The target is a HicA family toxin of a type II toxin-antitoxin system, from the Parcubacteria group: MPEEDKIQRKELWRSLNNVRQGDWEKAGKRLGLDVFRYYGKGDHYVIRDPAYPDPSDYRGLITTVDKALNKISNQKIFKQILNCGIPEDNIWRALKMLK

The starting binder is a nanobody: QVKLEESGGGLVQAGGSLRLSCAASGRIPDIYRMGWFRQTPGKERELVAAISWYNDITHYADSVKGRFTISRDNAKSTVYLQMNSLKPEDTAVYYCAAWRLGDKDLYWGPGTQVTVSS

Here is the predicted structure of the unmutated complex.
Amino acid sequence: MPEEDKIQRKELWRSLNNVRQGDWEKAGKRLGLDVFRYYGKGDHYVIRDPAYPDPSDYRGLITTVDKALNKISNQKIFKQILNCGIPEDNIWRALKMLK
Amino acid sequence: QVKLEESGGGLVQAGGSLRLSCAASGRIPDIYRMGWFRQTPGKERELVAAISWYNDITHYADSVKGRFTISRDNAKSTVYLQMNSLKPEDTAVYYCAAWRLGDKDLYWGPGTQVTVSS
């Protein structure tokens, strides 16, 4: 059981190259996080901790989600959300990559 | 649904200590973080401290770092705030809060008054 789960999680980790900006927007909302869109140069989303409702409070910043994403940038985003204390599998479920 | 209940508030002299407790009941497995906010009349609630439910990642407001310590006891579904070196500026109603997965709105306790006299 733990060994089969480890194999599946490795495969999910490799599949992060397929995650797009909109998938992170939806995942952030499903996780109960604040998600804002910033227009202009380098159009991106910002995912924030709802404990810091003031958008200017830098302590609330969890991560940014740029338009141009690859596996490394997606793995960074995932880790930053994980470091908030959100269980790993809840992040996978929020991405619709785990049931 | 989650029910939160604070205890341990009261009146204390500056330099003193208090320990707040927050017991959670109900649908606890969805909680991923708990913490403490405080509010003075005419101001918005401000975060004081938070702790992740599934690991020991903590966060503190700058105004309380080094003086306050948050901890948890998952077996009792309880979060604690140890408040040392209290200042009159710490006088506020202290609210326990919980972050639940899939719910943007925080869950709140009824609050407990902490009054620090000079």
């Amino acid at each position: 059981m733990p060994e089969e789960d480890k194999i599946q999680r490795k495969e999910l980790w490799r599949s992060l190259n397929n995650v797009r900006q909109g998938d992170w927007e939806k995942a952030g909302k499903r996780l109960g996080l604040d998600v804002f869109r910033y227009y202009g140069k380098g159009d991106h989303y910002v995912i924030r901790d709802p404990a810091y409702p003031d958008p200017s409070d830098y302590r609330g910043l969890i991560t940014t989600v740029d338009k141009a994403l690859n596996k490394i940038s997606n793995q960074k985003i995932f880790k930053q959300i994980l470091n908030c204390g959100i269980p790993e599998d809840n992040i996978w479920r929020a991405l619709k990559m785990l049931k | 649904q989650v029910k939160l209940e604070e205890s341990g508030g009261g009146l204390v002299q500056a330099g003193g200590s208090l320990r707040l407790s927050c017991a959670a009941s109900g649908r606890i497995p969805d909680i991923y973080r708990m913490g403490w906010f405080r509010q003075t009349p005419g101001k918005e609630r401000e975060l004081v401290a938070a702790i992740s439910w599934y690991n020991d990642i903590t966060h503190y407001a700058d105004s309380v770092k080094g003086r306050f310590t948050i901890s948890r006891d998952n077996a009792k579904s309880t979060v604690y705030l140890q408040m040392n070196s209290l200042k009159p500026e710490d006088t506020a109603v202290y609210y326990c809060a919980a972050w639940r997965l899939g719910d943007k709105d925080l869950y709140w306790g009824p609050g407990t008054q902490v009054t620090v006299s000079s």

The target site comprises residues Arg30 to Asp34, a loop from Asp49 to Tyr52, and a helix-and-loop stretch between Leu82 and Asn90. Numbering is sequential along each chain, without an antibody scheme. All structures and binding effects here are computed predictions, not experimental findings.

What happens to affinity with Arg33Asn? In CDR1, Arg33 forms a salt bridge with target Asp49 and a hydrogen bond to the Cys84 backbone. Predicted affinity falls sharply, and no reliable pose emerges. Short, neutral asparagine probably cannot replace the charge pair.

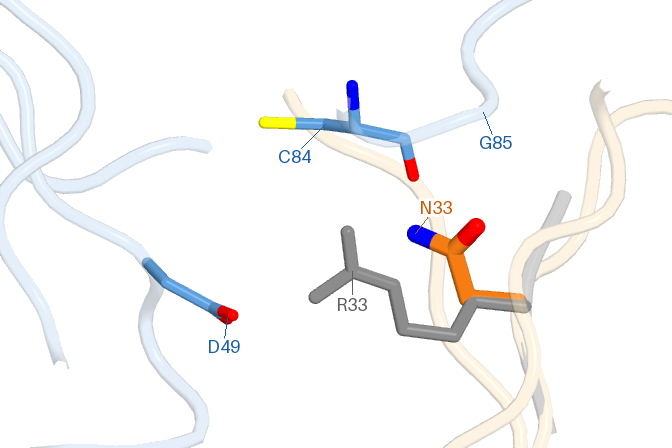
Arg33Asn is overlaid on the earlier pose, with the old side chain gray, the new one orange, and target Asp49, Cys84 and Gly85 blue. These views use one predicted model apiece and draw its polar contacts as dashes; the text counts only contacts that most of the models share.

Where does Tyr32His stand against the current lead, still the starting nanobody? This CDR1 tyrosine rests on target Ile86. The design is predicted to be far behind, with its placement uncertain. A smaller, more polar ring may cover isoleucine poorly.

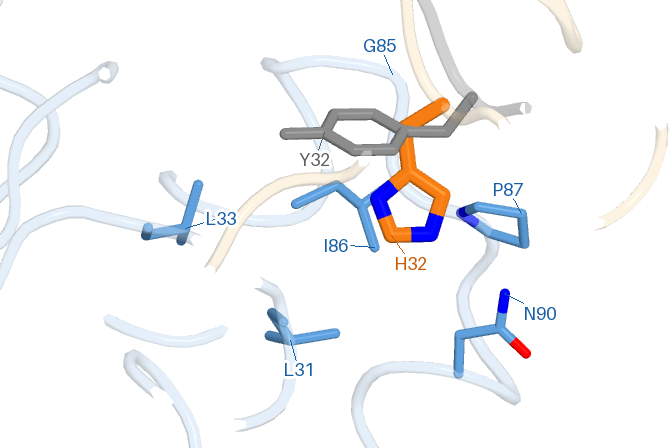
Tyr32His is overlaid on the earlier pose near target Gly85, Ile86 and Pro87.

Would Arg33Tyr + Leu101Phe make the binder better? Arg33 pairs with target Asp49, while Leu101 in CDR3 touches target Asn90. Probably not; it looks far worse, without a dependable pose. Losing the charge is a plausible cause, though the bulkier residue at 101 could contribute.

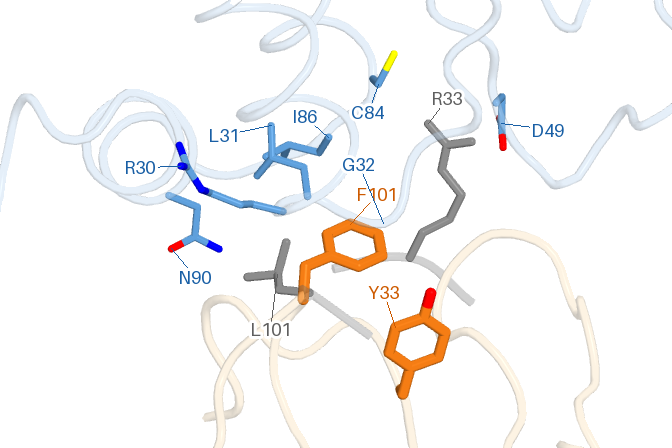
Arg33Tyr + Leu101Phe appears with target Asp49, Cys84, Ile86 and Asn90.

How does affinity respond to Lys104Arg? In CDR3, Lys104 lies against target Gly32 and forms a salt bridge with Asp34. Predicted affinity rises greatly, and this design becomes the current lead.

Arg104 keeps the bridge. Binder Trp99 gains a hydrogen bond to target Asp49, and binder Leu106 meets target Pro50. Binder Gly102 switches its backbone hydrogen bond from target Arg30 to Leu31, while binder Arg33 loses its bond to Cys84. Arginine's longer reach and broad charged group may let CDR3 settle more favorably.

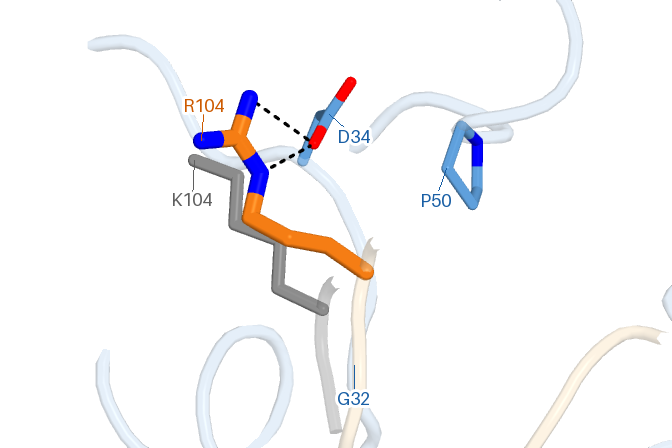
Lys104Arg appears with target Gly32, Asp34 and Pro50.

Where does Tyr54Phe place the binder, given that this CDR2 ring leans on target Pro87? Behind the current lead in predicted binding. Phenylalanine keeps that contact, and binder Leu101 gains one with target Ile86, so the contacts do not explain the cost of removing the hydroxyl.

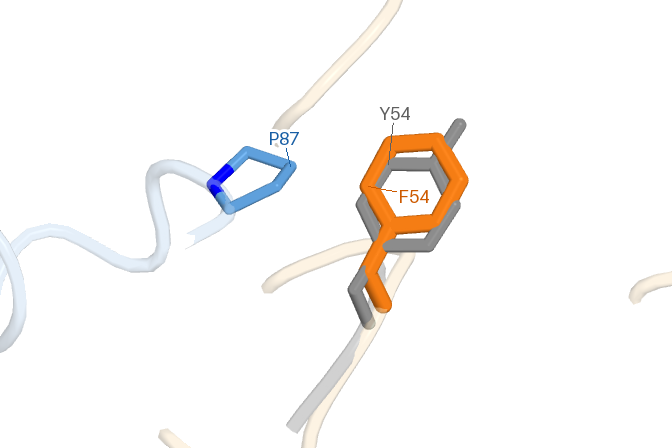
Tyr54Phe appears with target Pro87.

Would Tyr32Thr improve the binder? In the current lead, Tyr32 covers target Gly85 and Ile86. Probably not; the prediction is far worse and yields no trustworthy pose. Threonine is likely too short to span the same surface.

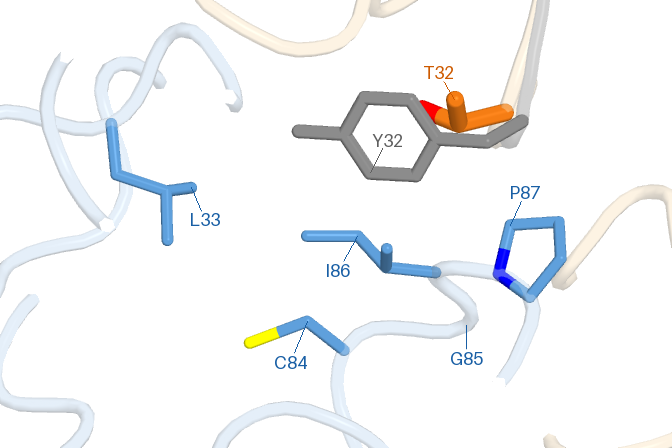
Tyr32Thr is overlaid on the earlier pose near target Cys84, Gly85 and Ile86.

What does Arg33Thr + His59Tyr do to affinity? Arg33 still pairs with target Asp49, whereas His59 in CDR2 no longer has a steady partner. Computed affinity drops steeply, leaving the pose unresolved. The missing positive charge is the likelier culprit, but the two effects are not separated.

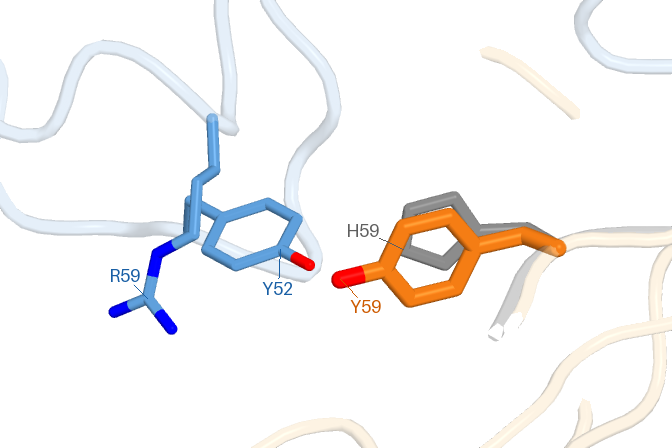
His59Tyr is overlaid on the earlier pose near target Tyr52 and Arg59.

How does Arg33Lys + Arg100Ala compare with the current lead? Arg33 holds the bridge to target Asp49, and Arg100 in CDR3 only grazes target Leu31. The design is predicted to be ahead, and both substitutions join Arg104 in the current lead.

Lys33 keeps the bridge and restores the hydrogen bond to the target's Cys84 backbone, while Ala100 remains marginal. Binder Leu101 picks up target Ile86, and binder Phe37 leaves target Ala51. Lysine may fit better between its two partners, or removing a little-used arginine may help; neither substitution can be credited alone.

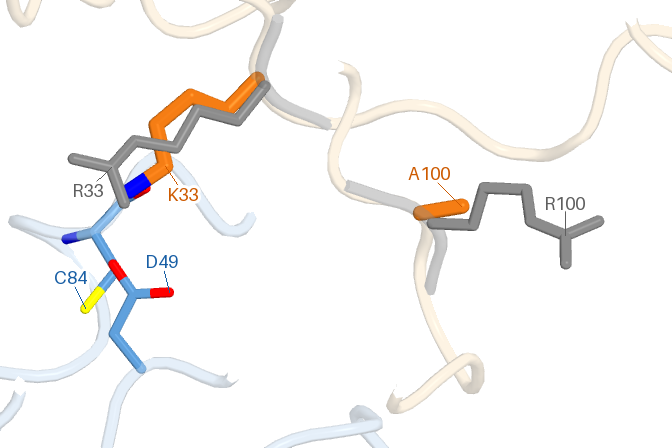
Arg33Lys + Arg100Ala appears with target Asp49 and Cys84.

Would Ile57Pro + Gly102Phe help? Ile57 in CDR2 contacts target Asn83, and Gly102 shares a backbone hydrogen bond with target Leu31. Probably not; modelled binding is far worse, with no convincing pose. Proline restricts the backbone and phenylalanine needs much more room than glycine, so either could distort its loop.

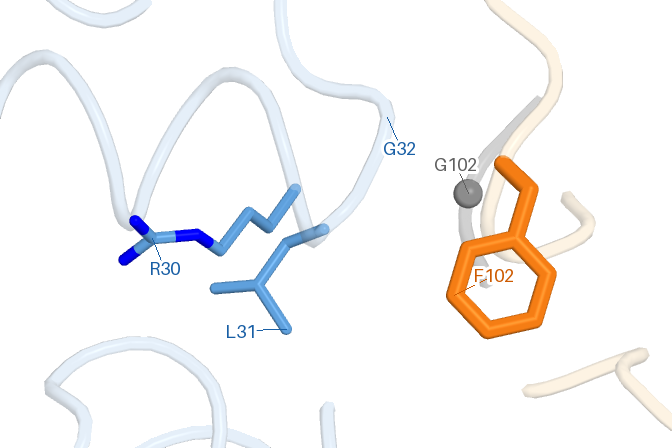
Gly102Phe is overlaid on the earlier pose near target Arg30, Leu31 and Gly32.

What happens to affinity with Lys33Phe + Arg104Thr, which replaces the partners of target Asp49 and Asp34? It is predicted to fall heavily, and the binder cannot be placed reliably. Neither new side chain can form a salt bridge, which probably leaves both aspartates without a countercharge.

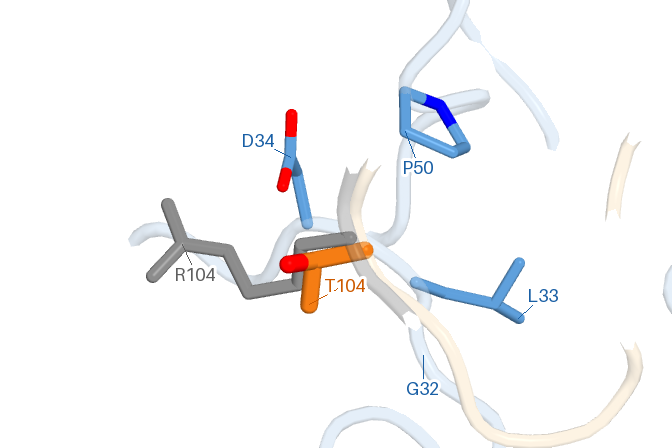
Arg104Thr is overlaid on the earlier pose near target Gly32, Asp34 and Pro50.

Where does Gly102Glu stand, changing only the glycine bonded to the target's Leu31 backbone? Far behind the current lead in the prediction, with no settled pose. As with phenylalanine here, a side chain may obstruct the close approach of the backbones or disfavor a turn that glycine allows.

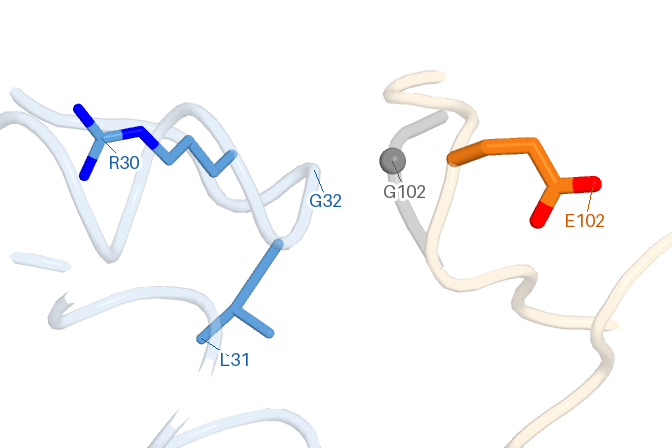
Gly102Glu is overlaid on the earlier pose near target Arg30, Leu31 and Gly32.

Would Asn55Ser make a better binder? This CDR2 asparagine only brushes target Gly85. Probably not; predicted binding is far worse. Ser55 touches target Leu31 and hydrogen bonds to its backbone. That is binder Gly102's partner in the current lead, so the new bond may reflect a different, less favorable arrangement.

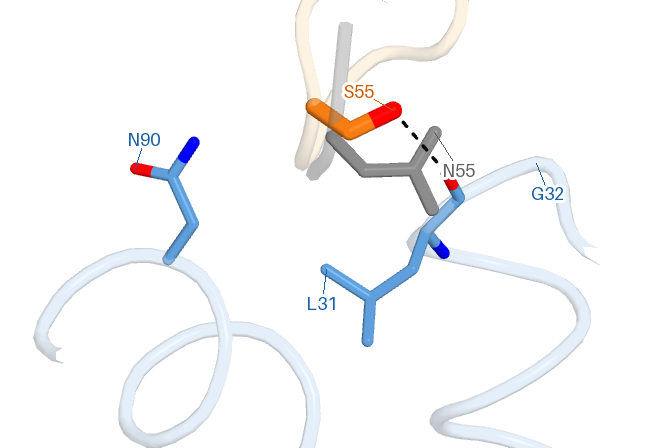
Asn55Ser appears with target Leu31, Gly32 and Asn90, with the old binder overlaid on the new pose.

How does affinity change with Tyr32Trp + Arg104Gly? Tyr32 covers target Gly85 and Ile86, while Arg104 touches target Gly32 and pairs with Asp34. Modelled affinity falls a long way.

The pose shifts, with Trp32 against target Leu33, Pro50, Cys84 and Ile86, and Gly104 only skimming target Lys29 and Gly32. Binder Ser52 and His59 gain hydrogen bonds, but binder Lys33 and Trp99 lose theirs. The lost Asp34 bridge, displacement by the larger ring, or both could be responsible.

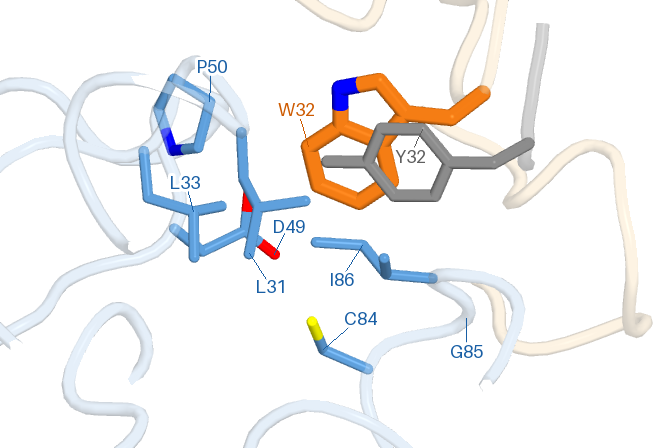
Tyr32Trp appears with target Leu33, Pro50, Cys84 and Ile86.

Where does Leu106Pro leave the binder? This CDR3 leucine sits against target Pro50 and Ala51. The design is predicted to trail the current lead by a wide margin. Pro106 makes no lasting contact, and although binder Leu47 reaches target Tyr52, the hydrogen bonds from binder Lys33 and Trp99 disappear. Proline probably reshapes the loop besides removing a hydrophobic contact.

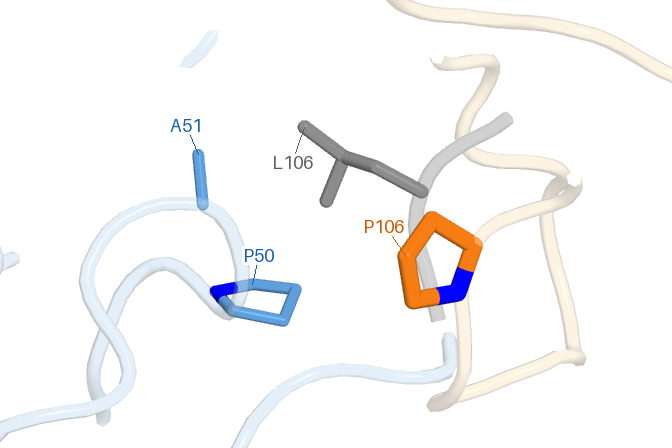
Leu106Pro appears with target Pro50 and Ala51.

Would Leu101His be an improvement, where leucine touches target Ile86 and Asn90? Probably not; computed binding is far worse. His101 contacts target Leu31 and Asn90 and hydrogen bonds to the latter, but leaves Ile86. The polar bond may not repay the loss of hydrophobic cover and the cost of taking histidine out of water.

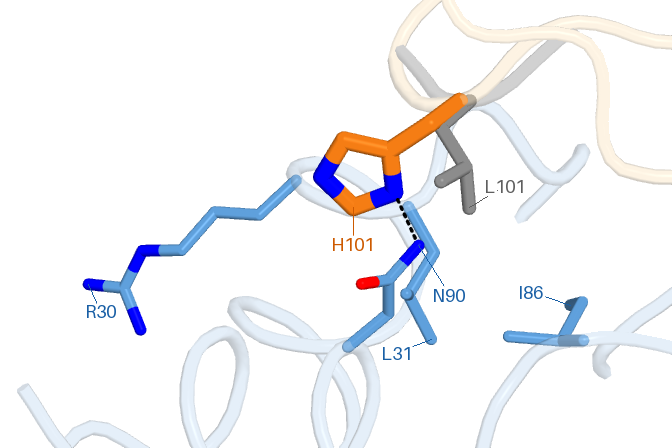
Leu101His appears with target Leu31, Ile86 and Asn90.

What becomes of affinity with Arg104Pro, where arginine lies along target Gly32 and bridges to Asp34? Predicted affinity drops sharply. Pro104 retains the Gly32 contact but no bridge, suggesting that the charge pair matters, although backbone strain may add to the loss.

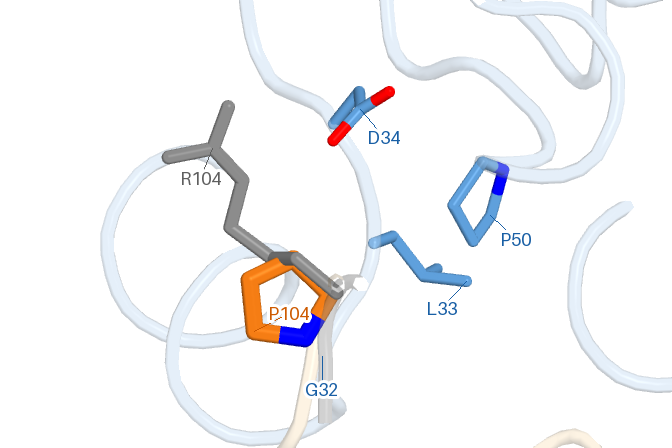
Arg104Pro appears with target Gly32, Asp34 and Pro50.

The best design overall carries Arg33Lys + Arg100Ala + Lys104Arg and is predicted to bind far better than the start, with a confidently modelled interface: QVKLEESGGGLVQAGGSLRLSCAASGRIPDIYKMGWFRQTPGKERELVAAISWYNDITHYADSVKGRFTISRDNAKSTVYLQMNSLKPEDTAVYYCAAWALGDRDLYWGPGTQVTVSS

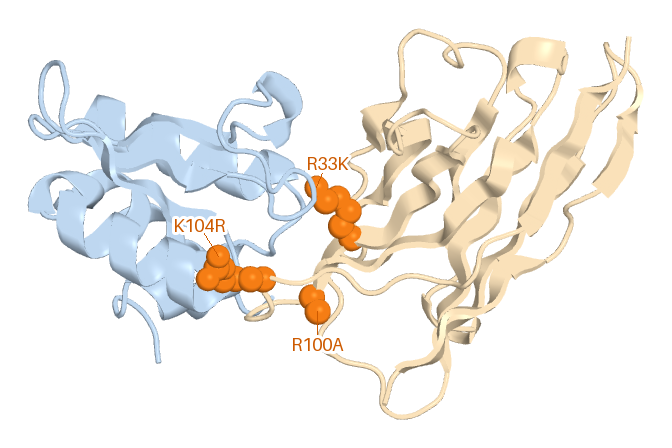
The final complex shows the target in pale blue and the binder in pale orange, with side chains that differ from the start as orange spheres.

Against this target, the predictions favor two positive anchors on the binder: position 33 facing target Asp49, and position 104 facing target Asp34. Arginine is preferred to lysine at 104, while lysine at 33 does well in combination with Ala100. Every design that removes either charge fares far worse.

Around these anchors, the models favor aromatic and hydrophobic side chains: Tyr32 over target Gly85 and Ile86, Tyr54 on target Pro87, Leu101 against target Ile86 and Asn90, and Leu106 on target Pro50 and Ala51. Binder Trp99 and Ile57 also make contacts, though neither is varied alone. Glycine suits position 102, where the backbone bonds to target Leu31.

The predictions argue against proline at binder positions 104 and 106, bulky side chains at 102, smaller polar residues at 32 and histidine at 101. They also favor keeping Asn55 and the Tyr54 hydroxyl, even though their direct contacts give little sign of their value.